# Editing a minibinder against a Psychrobacter surface-adhesin E family protein

Target sequence: MKKLIACSLTFLIAIAANATNWVEIASYKQENDFYYIDTDSMNVTSKEYQMVTAFFKTNKMDFKVNGKTAYSSRQQWGINCRNRSYSILAVVFYDLNGRVIDRYEKGISFVPYRVAHPDTLVSDILDETCSIAGFNK

Starting binder: MSKKEEILKKILTEEEYKEFEEMAKEYGLNADDFTLRELIFIIITIVMSMAADHGRPLRKVDLKIN

The predicted pose of the binder on its target:
């Protein structure tokens, strides 16, 4: 019983299954490279430090993972809107048929946040995410 | 040079490897302080972050760890 519930919760987290809402938040239009946030996955983890997690995806991927070509990926990002820093917390790679090839995540104790430099794609992602979360960056 | 350092240098560009060194030095760490799976994750995050920071397409990467 708990094993089945745990599997269901894992599946819901991985899919954001009941309420995914992919919204374009940034792009390199000359490269046809678009980034999307799942606004239904957004979680304010600290109001005091203005920290948010959410799932993101890209329309392009060209990684080889364990001998298999990854055609898309989804990433969980942590964003600190107060000091304008971010960290990629997890990555899931998918094949052409949308099946998971592999997934990677960091342990909680090693999560280096990096400052988003001005006028970069990352700063655009941060600004829009923080605006959606209500922190008005 | 350790095997983990060889893996990083094989996969990361010189600029990306410098980013790893700066990050790890800030925490008093080096390549040997990480499991192989942790290193793969670090490689992924560096490649993705630096592509986004420099406004260029995600480069083709082969995460072949032999």
């Amino acid at each position: 019983m708990k094993k089945l519930i745990a599997c269901s919760l894992t599946f819901l987290i991985a899919i954001a299954a009941n309420a995914t809402n992919w919204v374009e938040i940034a792009s390199y239009k000359q490269e046809n490279d678009f980034y999307y946030i799942d606004t239904d996955s957004m979680n304010v983890t600290s109001k005091e430090y203005q920290m948010v997690t959410a799932f993101f995806k890209t329309n392009k991927m060209d990684f080889k993972v364990n001998g298999k070509t990854a055609y898309s990926s989804r990433q969980q990002w942590g964003i600190n809107c107060r000091n304008r820093s971010y960290s990629i917390l997890a990555v899931v790679f998918y094949d052409l048929n949308g099946r998971v090839i592999d997934r990677y995540e960091k342990g909680i104790s090693f999560v280096p946040y990096r400052v988003a430099h001005p006028d970069t794609l990352v700063s655009d992602i941060l600004d829009e995410t923080c605006s959606i979360a209500g922190f008005n960056k | 040079m350790s095997k983990k350092e060889e893996i990083l240098k094989k996969i990361l560009t010189e600029e990306e490897y410098k980013e790893f060194e700066e990050m790890a030095k800030e925490y008093g760490l080096n390549a040997d302080d990480f499991t192989l799976r942790e290193l793969i994750f670090i490689i992924i995050t560096i490649v993705m972050s630096m592509a986004a920071d420099h406004g260029r397409p995600l480069r083709k990467v082969d995460l072949k760890i032999n």

Nothing here was measured: all structures and binding effects were computational predictions.

## Variant 1

Arg56→Lys with Leu63→Thr gave predicted binding on par with the running best, still the starting design. Both sat in the binder's tail loop. Threonine lost leucine's contact with target Phe63 but kept the backbone hydrogen bond to target Lys64 and added one to Asn66, perhaps compensating. Lys56 gave up only a faint contact. Neither edit was kept.

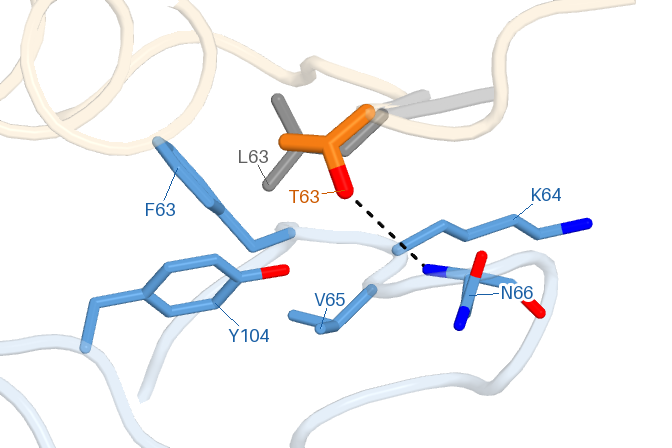
Leu63→Thr near target Phe63, Lys64 and Asn66, with the old side chain gray, the new one orange and target residues blue. Throughout, dashed lines are the polar contacts of just the one model drawn; only those that persist from model to model count as bonds in the text.

## Variant 2

With Arg56→Glu and Leu63→His, predicted affinity fell below the running best. The model could not place this binder reliably, so contacts offered no explanation, and neither edit could be singled out.

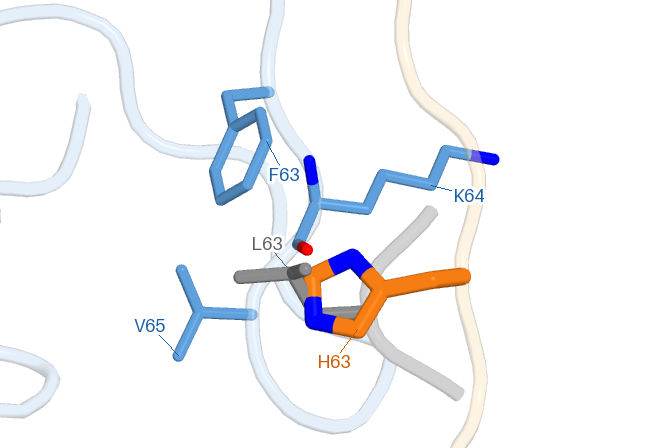
Leu63→His near target Phe63, Lys64 and Val65.

## Variant 3

If tested, Ala51→Gly with Asp53→Asn would be expected to come out level with the running best. In helix 3, Asn53 exchanged aspartate's salt bridge to target Arg114 for backbone hydrogen bonds with target Val115 and His117, plausibly an even trade. Gly51 lost only a light touch on target Tyr28. The starting design stayed.

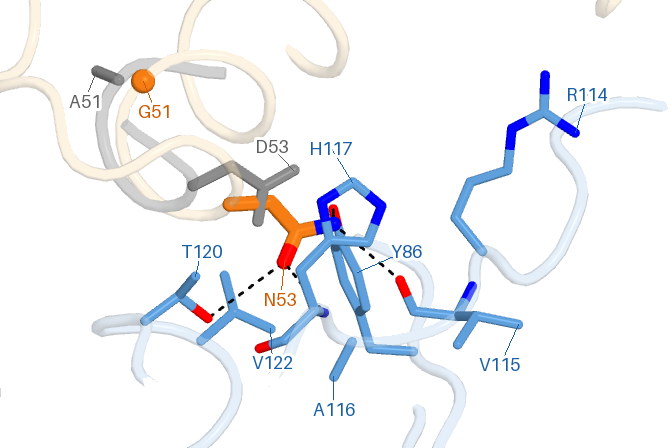
Asp53→Asn and Ala51→Gly with target Tyr86, Arg114, Val115 and His117.

## Variant 4

Ala51→Val was assessed against the running best, and its predicted binding was equivalent. Alanine had grazed target Tyr28, and valine merely grazed Tyr35, suggesting that this position contributed little. The edit was dropped.

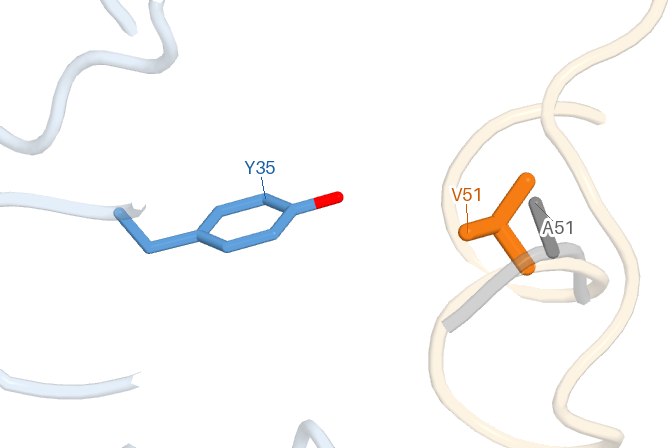
Ala51→Val beside target Tyr35.

## Variant 5

Asp53→Glu was predicted to bind more tightly than the running best. Aspartate had contacted target Arg114 and Val122; glutamate instead lay against target Tyr86 and hydrogen-bonded to it. Its extra methylene probably put the carboxylate within easier reach of that tyrosine. This variant became the running best.

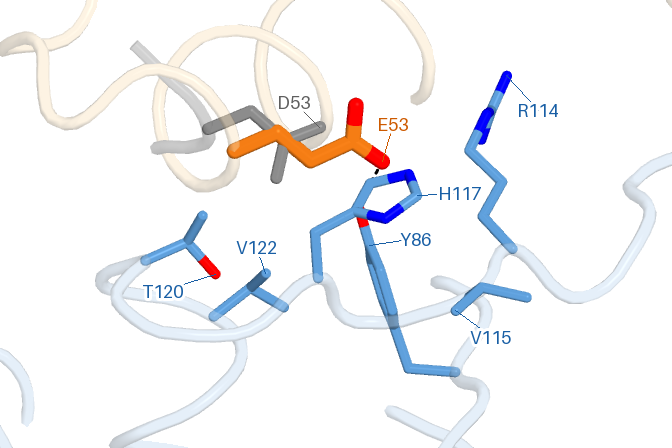
Asp53→Glu among target Tyr86, Arg114 and Val122.

## Variant 6

The Tyr27→Arg, Asp62→Gln variant had weaker modelled binding than the running best. In helix 2, Tyr27 had rested against target Pro112, whereas arginine met Phe110. Gln62 kept aspartate's contact with target Lys64, but without the complementary charge. Losing either the ring against proline or the acid near lysine could have been responsible.

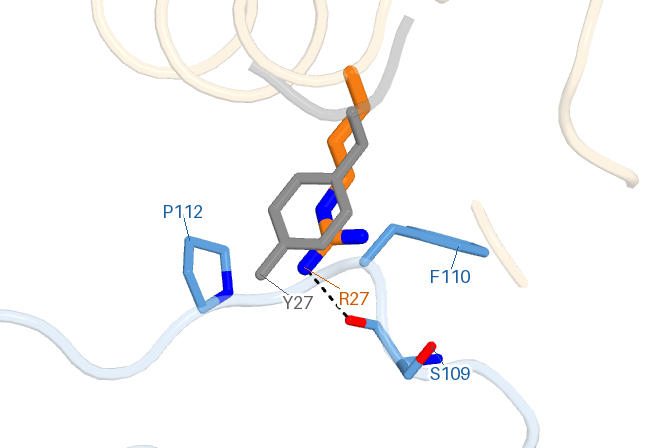
Tyr27→Arg near target Phe110 and Pro112.

## Variant 7

Under Arg37→Leu and Arg56→Gln, computed affinity dropped far below the running best. Arg37, in helix 3, had formed a salt bridge with target Asp102, hydrogen-bonded to the Arg103 backbone and leaned on Tyr104. Leucine preserved only the last contact. Gln56 also lost a backbone hydrogen bond to target Tyr28, though Arg37's polar anchoring seemed the larger sacrifice.

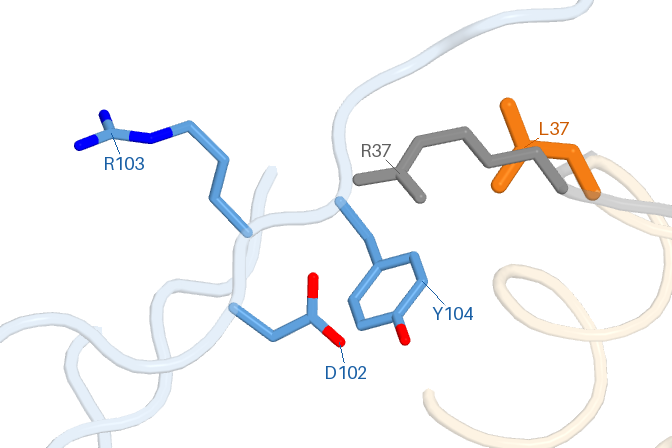
Arg37→Leu beside target Asp102, Arg103 and Tyr104.

## Variant 8

Glu53→Phe with Leu58→Glu was expected to finish behind the running best. Phenylalanine, unable to hydrogen-bond through its side chain, left target Tyr86 for Thr120. In the tail, Glu58 lost leucine's faint contacts with target Lys60 and Met61. The result was consistent with position 53 preferring a polar group, without isolating that effect.

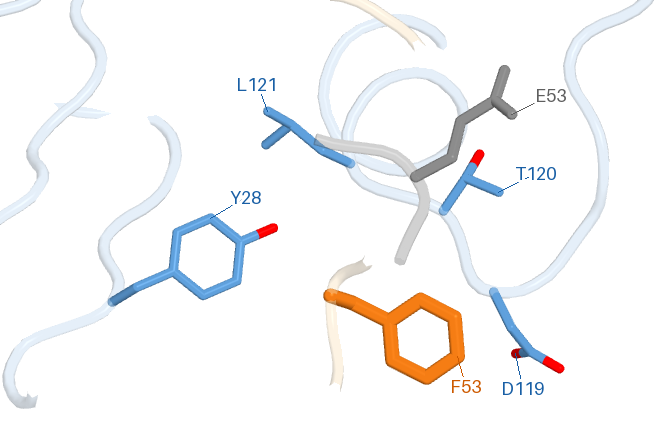
Glu53→Phe near target Thr120 and Leu121, with the old binder laid onto the new pose.

## Variant 9

Glu19→Gln, Arg37→Ser and Ile40→Gly together were judged far worse than the running best in predicted binding. Gln19 reduced a salt bridge with target Arg114 to a hydrogen bond. Ser37 lost the links to target Asp102 and Arg103, and both it and Gly40 nearly let go of Tyr104. Glycine may also have destabilized helix 3. Again, removing Arg37 accompanied a large loss.

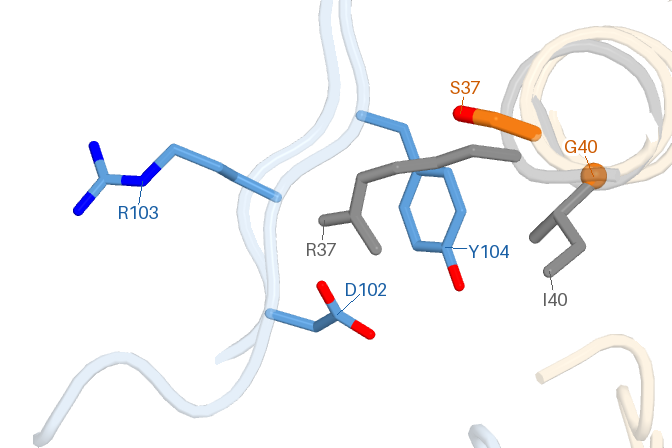
Arg37→Ser and Ile40→Gly facing target Asp102, Arg103 and Tyr104.

## Variant 10

Ile40→Met, Gly55→Tyr and Val61→Glu were predicted to make a much looser binder than the running best. Previously, Ile40 had touched target Tyr104, Gly55 had made a backbone hydrogen bond to target Tyr28, and Val61 had paired with the target's backbone while contacting Phe63. No dependable complex emerged, so the cause remained unresolved.

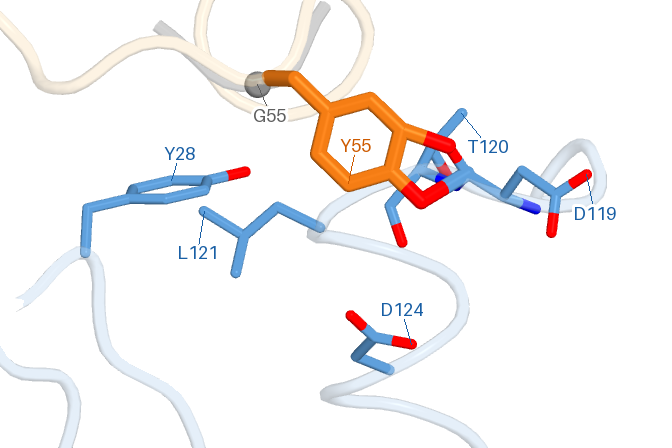
Gly55→Tyr near target Tyr28, Thr120 and Leu121.

## Variant 11

For Ile11→Lys with Ala52→Leu, predicted binding was stronger than that of the running best. Position 11, in helix 1, had no stable target contact before or after. In helix 3, Ala52 had only skimmed the surface, whereas leucine reached target Tyr35, Trp77 and Leu121. Filling this hydrophobic pocket was the likelier explanation, although it was not tested alone. Both edits were carried forward.

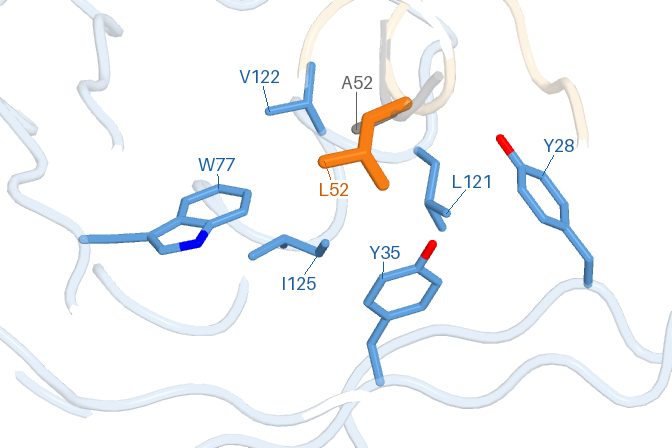
Ala52→Leu among target Tyr35, Trp77 and Leu121.

## Variant 12

With Met48→Phe and Leu63→Phe, modelled affinity diminished sharply versus the running best. In helix 3, the new ring at 48 kept target Gln75 and Ile88 but traded Val91 for Phe63. The ring at binder position 63 lost target Phe93, and binder Val47 parted from target Phe63. The rigid rings may have crowded a patch better suited to aliphatic side chains.

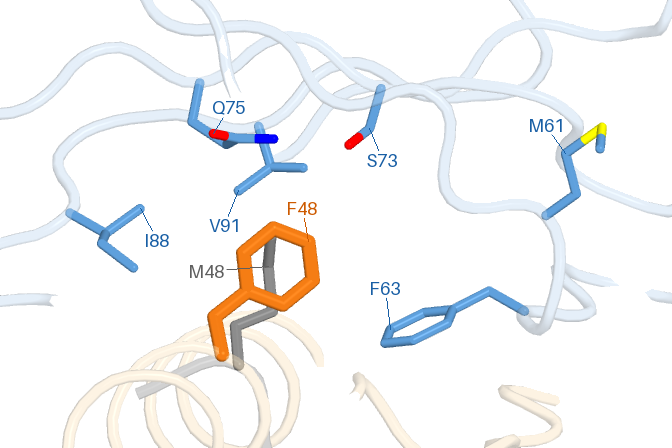
Met48→Phe among target Phe63, Gln75, Ile88 and Val91.

## Variant 13

Leu63→Arg alone was expected to fall far behind the running best. Arginine gained a salt bridge to target Asp102 and hydrogen bonds to Asn66 and Tyr104, but abandoned Phe63 and Phe93. Binder Met23, Ile44 and Val47 also lost hydrophobic contacts. Since threonine had been tolerated here earlier, the trouble was probably a long, charged side chain disturbing the surrounding packing, which new polar bonds did not repay.

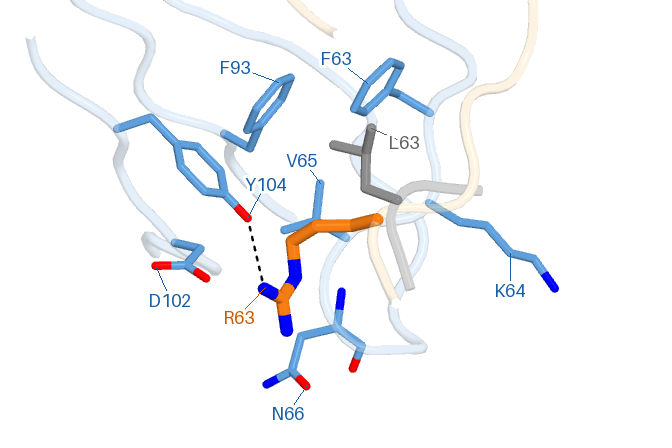
Leu63→Arg near target Phe63, Phe93, Asp102 and Tyr104.

## Variant 14

Arg56→Leu was judged equivalent to the running best in computed binding. Both side chains only brushed target Tyr28, so arginine's charge appeared dispensable here. The edit was not adopted.

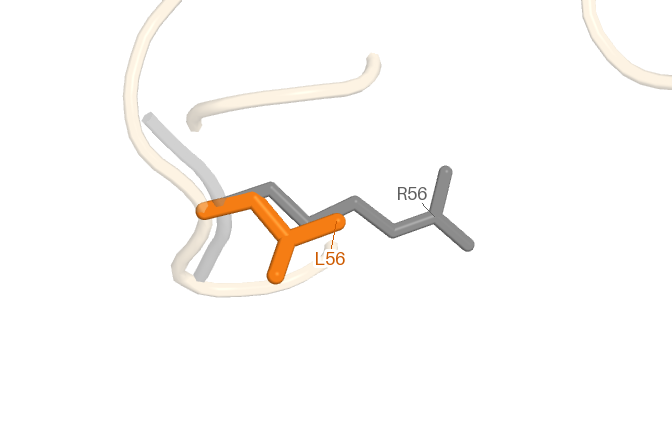
Arg56→Leu, with no target residue close enough to be drawn.

## Variant 15

Glu26→Lys with Leu58→Gln was predicted to bind more tightly than the running best. Position 26, in helix 2, made no lasting target contact either way. Gln58 kept target Phe63 but lost Met61, while binder Met48 shifted from target Val91 to Phe63, and binder Val61 regained a backbone hydrogen bond with target Asp62. These rearrangements did not clearly explain the gain. Both edits entered the running best.

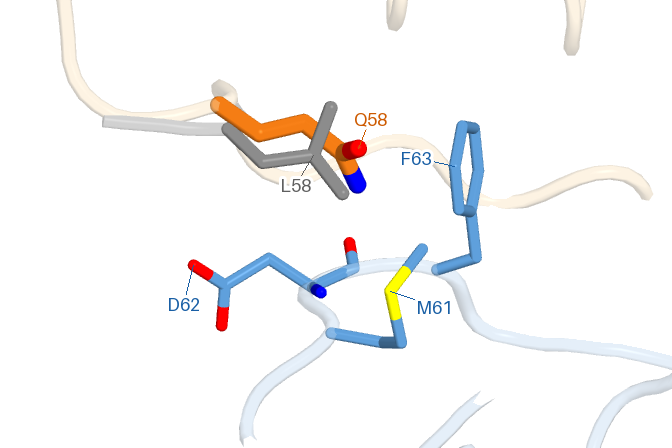
Leu58→Gln beside target Met61, Asp62 and Phe63.

## Variant 16

The Ala24→Asp, Ser49→Gly, Pro57→Tyr variant showed weaker predicted binding than the running best. Position 24 stayed off the target. Gly49, in helix 3, lost serine's hydrogen bond to target Tyr86 and most of its contact with Arg114. Tyr57 gave up proline's contact with target Glu31. The missing hydroxyl or a more flexible backbone could have contributed.

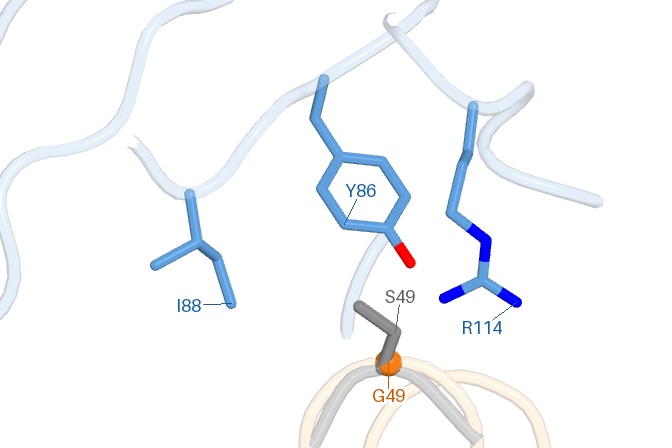
Ser49→Gly near target Tyr86, Ile88 and Arg114.

## Variant 17

With Ala24→Val, Met48→Ile and Glu53→Asn, computed affinity improved over the running best. Valine reached target Phe110 from helix 2, which alanine had not. Ile48 kept target Met61, Phe63 and Ile88, losing Gln75. Asn53 replaced glutamate's hydrogen bond to target Tyr86, and the Arg114 salt bridge it had by then acquired, with backbone hydrogen bonds to Val115 and His117. Asparagine had brought no evident gain in variant 3, so it could not simply be credited. All three edits were kept.

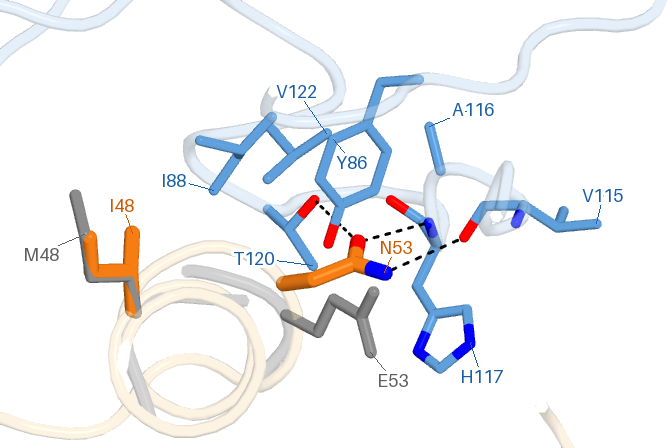
Glu53→Asn and Met48→Ile with target Tyr86, Ile88, Val115 and His117.

## Variant 18

Phe34→Ile, Arg56→Tyr and Leu63→Gly were expected to land far behind the running best. Ile34, in the loop before helix 3, lost target Phe110; Gly63 lost target Phe63, Phe93 and Lys64; and Tyr56 found no partner. The binder shifted, and its Met23 and Val24 also left Phe110. Weakening separate hydrophobic anchors together probably unseated it.

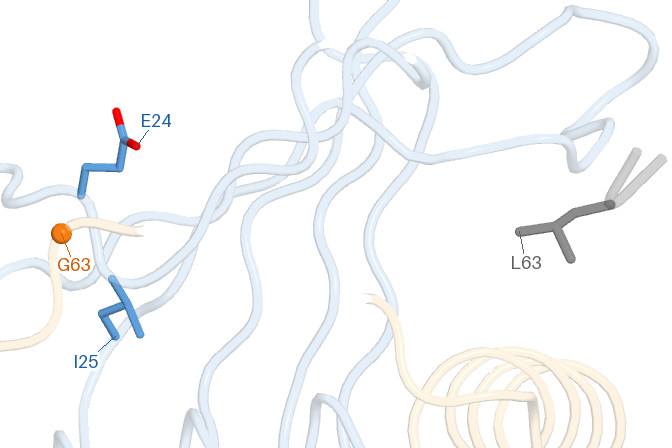
Leu63→Gly near target Glu24 and Ile25, with the old binder laid onto the new pose.

## What this target wants from a binder

The overall best was variant 17, with a confidently modelled interface and far better predicted binding than the start. It carried Ile11→Lys, Ala24→Val, Glu26→Lys, Met48→Ile, Ala52→Leu, Asp53→Asn and Leu58→Gln.

Final binder: MSKKEEILKKKLTEEEYKEFEEMVKKYGLNADDFTLRELIFIIITIVISMALNHGRPQRKVDLKIN

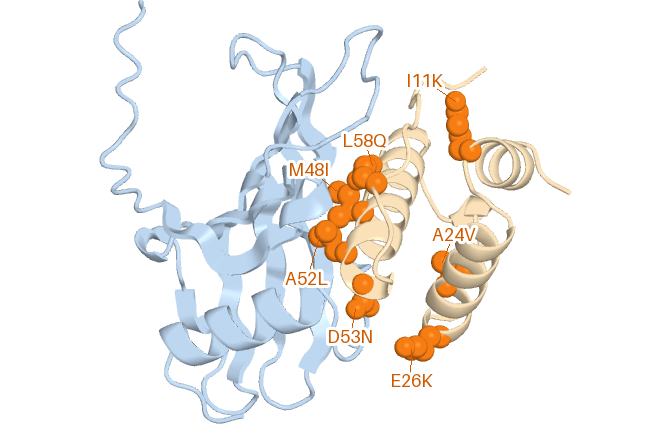
The final complex, with the target pale blue, the binder pale orange and side chains that differ from the start as orange spheres.

The predictions favored hydrophobic cover in several places. Binder Met23, Val24, Tyr27, Leu29, Phe34 and Ile42 surrounded target Phe110. Along helix 3, Ile40, Phe41, Ile44, Val47 and Ile48 covered the surface formed by target Phe63, Ile88, Val91 and Tyr104, while Leu52 reached target Tyr35, Trp77 and Leu121. In the tail, Val61 and Leu63 combined backbone pairing with aliphatic contact against target Phe63.

They also favored well-placed polar groups: binder Arg37 against target Asp102, binder Glu19 against target Arg114, binder Ser49 toward target Tyr86, and a hydrogen-bonding glutamate or asparagine at 53. Binder positions 51 and 56 tolerated some variation.

The clearest thing to avoid was arginine at binder position 63. On evidence from combined edits, the predictions also disfavored removing Arg37 or Phe34, placing phenylalanine at 48, 53 or 63, and cutting the side chains at 40, 49 or 63 back to glycine.